Target, the acetolactate synthase 2 small subunit from Sedimenticola: MIYSLHIQARSNPAMLEKILQTSRVRGFTIRSMDVKNSTATQQLKIHLTVESNRPQEQLVTQLNKLPGIDKLTALHAVEEAAPLQKQHSHAISMMYPM

Starting nanobody (VHH): QVQLQESGGGLVQAGGSLRLSCTTSGFTSSYRLMSWFRQAPGEEREFVGAILVGSGSTDYADSVKGRFTISRDNAKNTFYLQMNSLKTEDTAVYYCARISLLPSGTYYKVWGQGTQVTVSS

Backbone model:
């Protein structure tokens, strides 16, 4: 099963490493991770996609134990083979190289 | 608005016991997890333990397992941290946190203001 997680966390040096470590240690394979860092607010906005046979709640509970995570939106990703961003950026890559 | 208030902190000798309380006010029907965290001077805040609201299942950091116990009093909307066999390294500001779930599927934390626990040798 593939799960999509949207995380709002404090921007500190180890936050991303902690999120990835927690996911792997709990048996969730990292499929993708998109990170936006806002230095003005010292926040990270993270879109994490993971794969596991384990219930999503196991990861959510563990991530919520990280004090730097302020918000966590957990969606069961029952989505097609074409993930959210694959398609809309490919038109540019079909152009000739310089 | 959700408000959290810790109490019960103080000075205690090593080997002693202390019970912290966390009282919640406001809307309670959507929360899933009550957690205790602590922060020693110059260190990052760390997880101590948590209780799932629905099942009552608890989990603890390895450093406190077997010494600390979380419990709940539903009638008073109060959560407790019973701390036994205290050590000087348990000295910290202790925070409770409520993890709530919105209908949108978003979990968010609300923090208390903290209570100081000092363990003297």
């Amino acid at each position: 099963m593939i799960y999509s997680l949207h995380i709002q966390a404090r921007s500190n040096p180890a936050m991303l490493e902690k999120i990835l470590q927690t996911s792997r240690v709990r048996g969730f394979t990292i499929r993708s991770m998109d990170v936006k860092n806002s230095t003005a607010t010292q926040q990270l906005k993270i879109h994490l996609t993971v794969e596991s046979n384990r219930p999503q709640e196991q990861l959510v509970t563990q991530l919520n134990k990280l004090p730097g995570i302020d918000k966590l939106t957990a969606l069961h990703a029952v989505e097609e083979a074409a993930p959210l961003q694959k398609q809309h950026s490919h038109a540019i890559s079909m152009m000739y190289p310089m | 608005q959700v408000q959290l208030q810790e109490s019960g902190g103080g000075l205690v000798q090593a080997g002693g016991s202390l019970r912290l309380s966390c009282t919640t006010s406001g809307f309670t029907s959507s929360y899933r997890l009550m957690s205790w965290f602590r922060q020693a001077p110059g260190e990052e805040r760390e997880f101590v333990g948590a209780i799932l609201v629905g099942s009552g299942s608890t989990d603890y950091a390895d450093s406190v397992k077997g010494r600390f116990t979380i419990s709940r009093d539903n009638a008073k909307n109060t959560f407790y941290l019973q701390m036994n066999s205290l050590k000087t390294e348990d000295t910290a500001v202790y925070y409770c946190a409520r993890i709530s779930l919105l209908p949108s599927g978003t979990y968010y934390k609300v923090w208390g203001q903290g209570t100081q626990v000092t363990v003297s040798s």

All structures and binding effects described here came from computational prediction rather than experiment. Residues are numbered sequentially along each chain, not by an antibody scheme.

The target site comprised a helix (Val60, Thr61, Asn64, Lys65), a loop (Leu66, Pro67, Ile69) and a strand (Asp70 to Ala74). The binder's CDR3 ran along the strand, with Gly105, Tyr107 and Lys109 making backbone hydrogen bonds to target Ala74, Leu72 and Asp70, respectively. Framework residues Phe37, Arg45, Phe47 and Trp111 covered target Lys65 and Pro67, and Asp59 of CDR2 formed a salt bridge with Lys65. Each design was built on and compared with the reference, the best sequence up to that point.

I99Y, in CDR3, was predicted to weaken binding. Binder Ile99 had rested against target Asn64, and the tyrosine variant could not be placed reliably. The ring may have been too bulky, but no dependable contacts were available to show this.

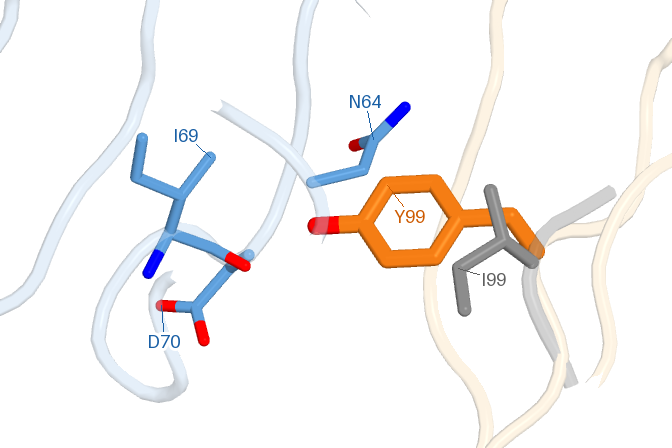
I99Y overlaid on the reference pose near target Asn64, Ile69 and Asp70, with the old side chain gray, the new one orange and target residues blue. The close-ups each come from a single predicted structure, whose polar contacts are dashed; only those that persist from model to model count as bonds in the text.

G105Y left predicted affinity essentially unchanged. The tyrosine kept the backbone bond to target Ala74, lay against Ala74 and His76, and hydrogen-bonded to His76, while binder Thr106 gained contact with target Lys71. There was evidently room for a ring, but the added contacts brought no net benefit.

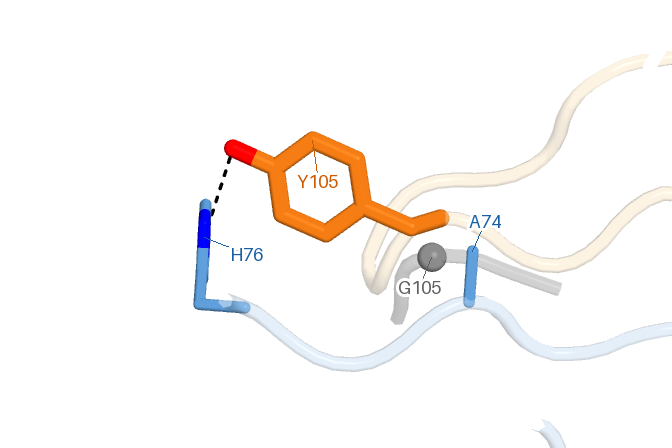
G105Y beside target Ala74 and His76.

Y107M was predicted to be harmless. Methionine retained the backbone bond to target Leu72 and the packing against Val60 and Leu72, losing only the contact with Asn64. A flexible hydrophobic side chain apparently served this nonpolar patch as well as a ring. The starting nanobody remained the reference.

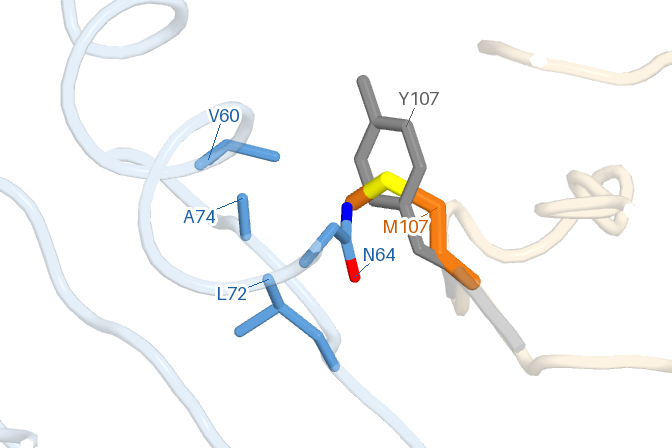
Y107M with target Val60, Asn64, Leu72 and Ala74.

With R32D, in CDR1, predicted affinity increased, and this design became the reference. Neither residue touched the target consistently. The binder shifted and its Tyr107 lost side-chain contact with target Leu72, so the contacts did not explain the gain.

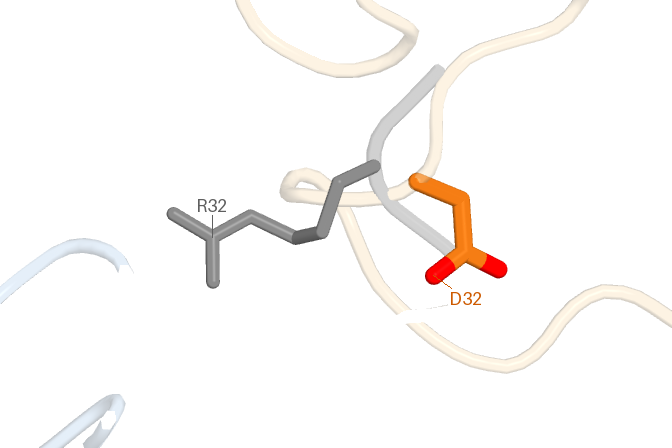
R32D, with the previous binder overlaid on the new pose and no target residue close enough to draw.

L52R+Y108E was predicted to strengthen binding, and both replacements were carried forward. Binder Tyr108 had only grazed target Asp70 and Lys71, whereas Glu108 lay against Lys71 and formed a salt bridge with its amino group. In CDR2, Leu52 had lacked a stable contact, and Arg52 just reached target Thr61. The charge pair was a plausible contributor, but the pose also moved and neither replacement was tested alone.

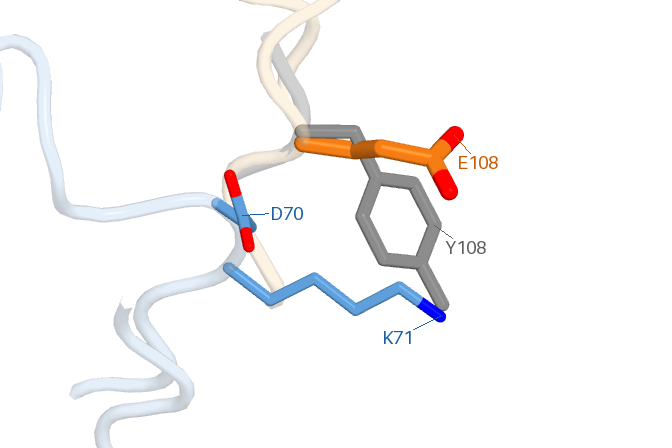
Y108E beside target Asp70 and Lys71.

The modelled interface deteriorated with T106S. Serine preserved the hydrogen bond to target Thr73 and added packing against Lys71 and Thr73, but binder Glu108 lost both its packing and its salt bridge with Lys71. The threonine methyl group may have helped organize these neighbouring side chains, and Thr106 was retained.

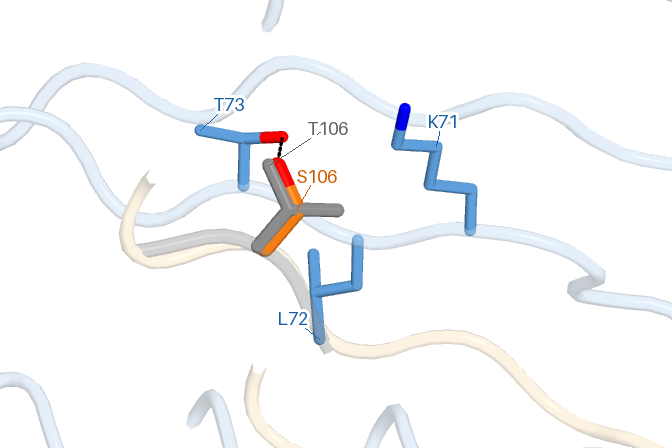
T106S with target Lys71, Leu72 and Thr73.

L33T, in CDR1, was predicted to be helpful and entered the reference. Neither leucine nor the smaller, more polar threonine made a lasting target contact, so the effect was presumably indirect.

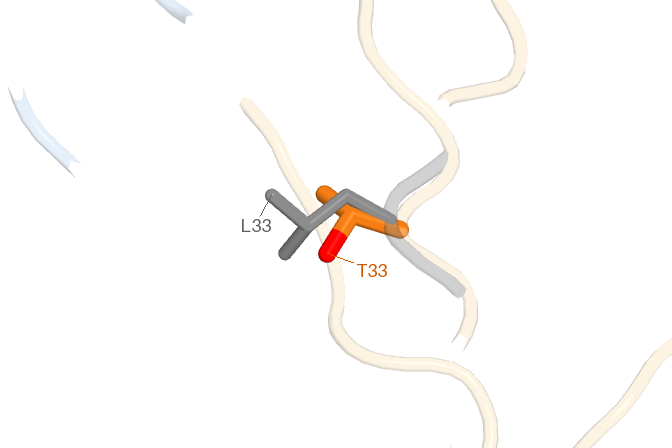
L33T, with no target residue within drawing distance.

Predicted affinity decreased sharply with K109H. Binder Lys109 had hydrogen-bonded to the backbone of target Asn64, Leu66 and Ile69, where the helix gives way to the loop. Histidine kept the Ile69 bond and the backbone pairing with Asp70, hydrogen-bonded to Asn64 and packed against all three. However, the bonds to the Asn64 and Leu66 backbone were lost, as was the salt bridge from binder Glu108 to target Lys71. A short, mostly neutral ring probably could not replace an ammonium group serving three carbonyls at once.

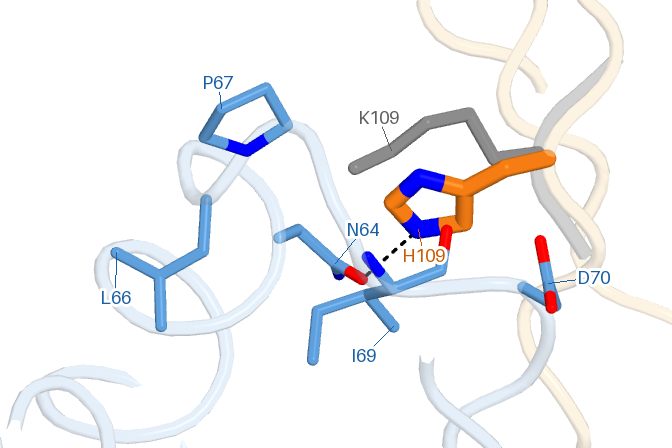
K109H among target Asn64, Leu66, Pro67, Ile69 and Asp70.

I99L+K109Q was predicted to weaken binding greatly. The design altered two binder residues that had met target Asn64, and it yielded no trustworthy bound arrangement. Loss of the lysine's charge and hydrogen bonds was a likely cause, although its effect could not be separated from that of the leucine.

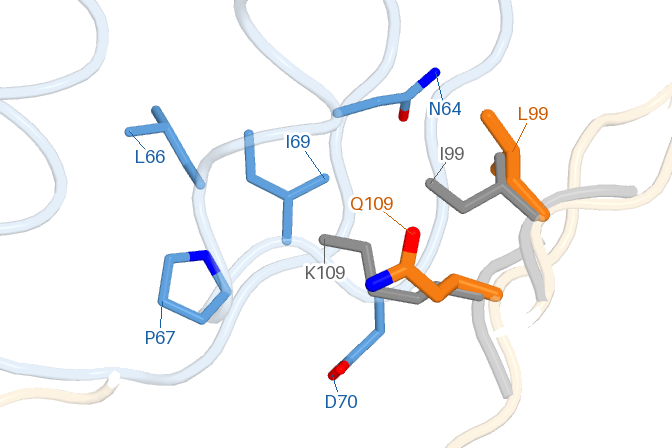
I99L+K109Q overlaid on the reference pose near target Asn64, Leu66, Pro67, Ile69 and Asp70.

The modelled interface improved with L102D, which was carried forward. This CDR3 position had no persistent target contact before or after the replacement. The binder moved, and its Glu108 stayed against target Lys71 but lost the salt bridge. The contacts offered no reason for the gain, though they suggested that this bridge was dispensable.

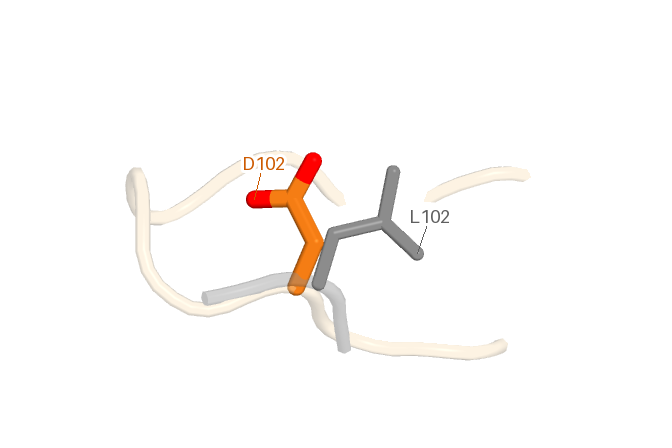
L102D, with no target residue near enough to show.

Y107E was predicted to be harmful. Glutamate kept the backbone bond to target Leu72, hydrogen-bonded to target Asn64 and Tyr96, and leaned on Tyr96, but gave up the packing against Val60 and Leu72. Since methionine had been tolerated, hydrophobic cover for this patch seemed to matter more than new polar contacts.

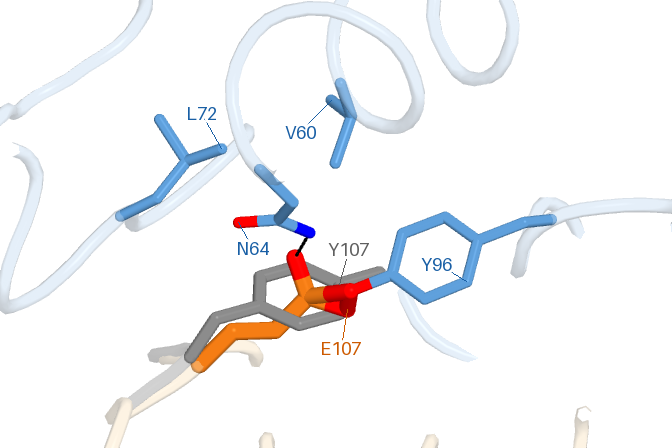
Y107E with target Val60, Asn64, Leu72 and Tyr96, the previous binder overlaid on the new pose.

K109R decreased predicted affinity despite preserving the charge. Arginine still bonded to the backbone of target Asn64 and Leu66 and paired with Asp70, but it engaged Pro67 in place of Ile69. The pose changed, and binder Thr106 came against target Lys71. The broad, flat guanidinium group probably matched the carbonyl arrangement less well than the compact tip of lysine.

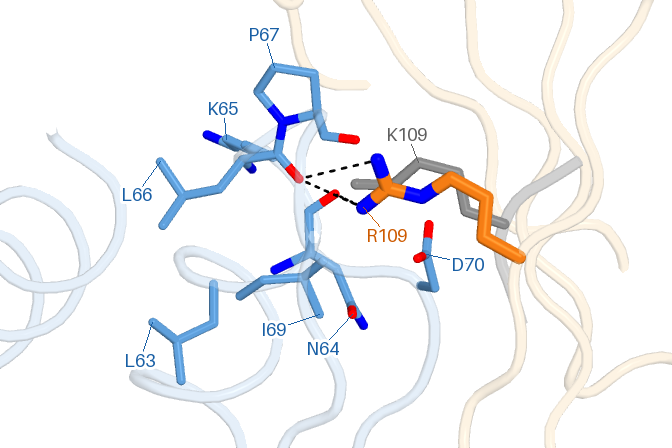
K109R with target Leu63 to Pro67, Ile69 and Asp70.

G105K was predicted to weaken binding. The backbone bond to target Ala74 survived, but the lysine added no contact and the binder shifted. Size alone was an unlikely cause, because tyrosine had fitted here; a charge without a partner may have been less acceptable.

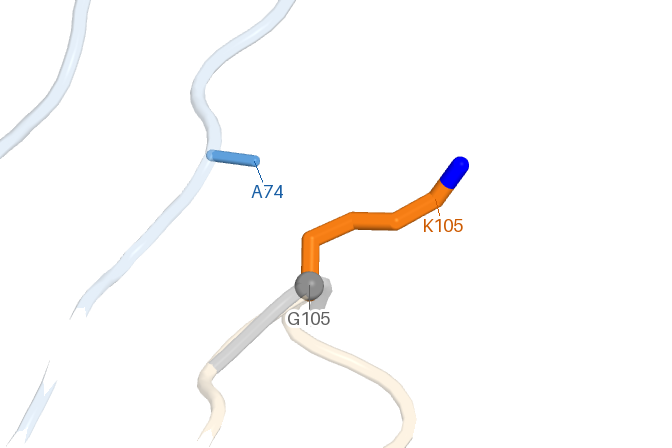
G105K beside target Ala74, the previous binder overlaid on the new pose.

E108K made little difference to predicted affinity and was not adopted. Although the pose moved, lysine lay against target Lys71 as glutamate had. Tolerance of the charge reversal suggested that this contact relied on the aliphatic part of the side chain.

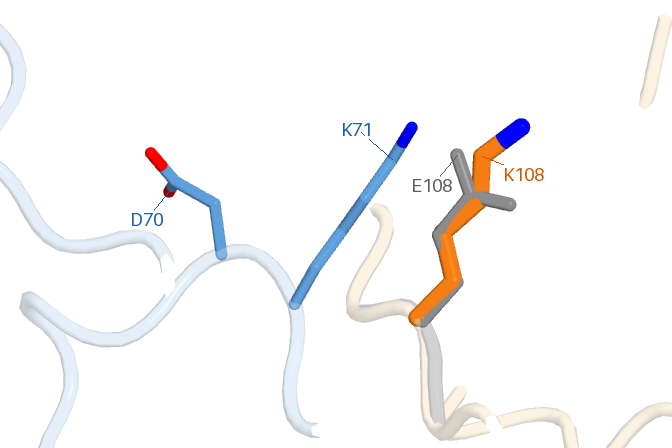
E108K next to target Asp70 and Lys71.

E108R was likewise predicted to be harmless, leaving the reference unchanged. Arginine packed against target Lys71 even though this brought two positive charges close together, and binder Thr106 also gained contact with Lys71. Charge at position 108 again appeared unimportant in this background.

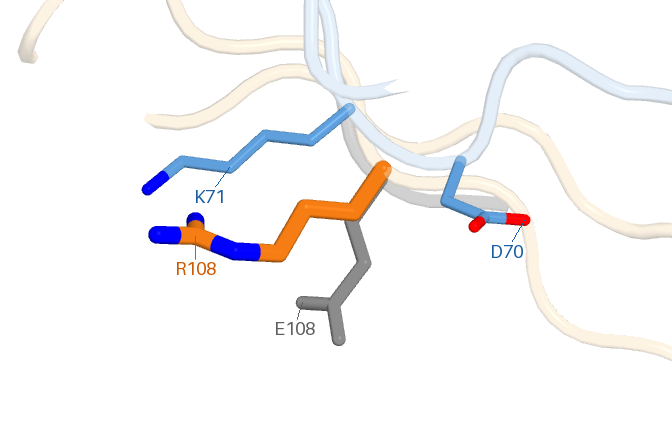
E108R with target Asp70 and Lys71, the previous binder overlaid on the new pose.

With G105D+E108M, the modelled interface deteriorated markedly. Asp105 kept the backbone bond to target Ala74, Met108 still rested on target Lys71, and binder Thr106 joined it there, so the contacts did not account for the loss. The tolerance of position 108 and the result for G105K pointed toward charge at position 105, but neither replacement was isolated.

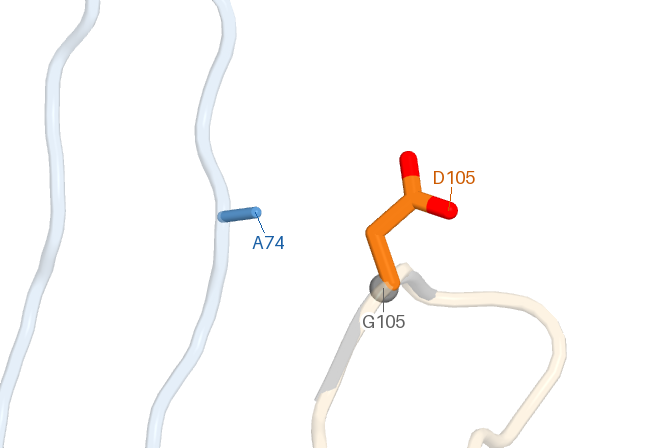
G105D beside target Ala74.

The best design overall carried R32D+L33T+L52R+L102D+Y108E and was predicted to bind far more strongly than the starting nanobody. Its confidently modelled interface retained the strand pairing and framework contacts, and included a salt bridge from binder Glu44 to target Lys18.

Final nanobody: QVQLQESGGGLVQAGGSLRLSCTTSGFTSSYDTMSWFRQAPGEEREFVGAIRVGSGSTDYADSVKGRFTISRDNAKNTFYLQMNSLKTEDTAVYYCARISLDPSGTYEKVWGQGTQVTVSS

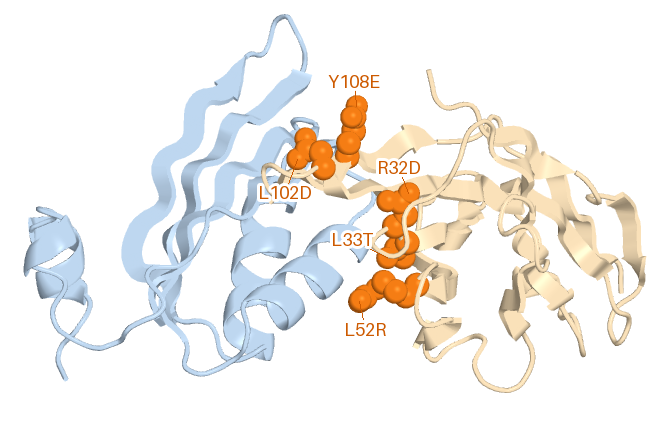
The final complex, with the target pale blue, the binder pale orange and the side chains that differ from the start as orange spheres.

Taken together, the predictions favored a CDR3 that paired with the target strand through the backbone of positions 105, 107 and 109. The clearest side-chain preference was for lysine at 109, bonded to the backbone of target Asn64, Leu66 and Ile69. Position 107 suited tyrosine or methionine over target Val60 and Leu72, position 106 threonine beside Thr73, position 105 glycine or tyrosine, and position 99 isoleucine against Asn64. Position 108 accepted long side chains of either charge against target Lys71. Binder Phe37, Arg45, Phe47, Asp59 and Trp111 held target Lys65 and Pro67 but were never varied. Away from direct contact, the predictions favored aspartate at 32 and 102 and threonine at 33. They argued against replacing Lys109, even with arginine, and against tyrosine at 99, serine at 106, glutamate at 107 and, probably, either charge at 105.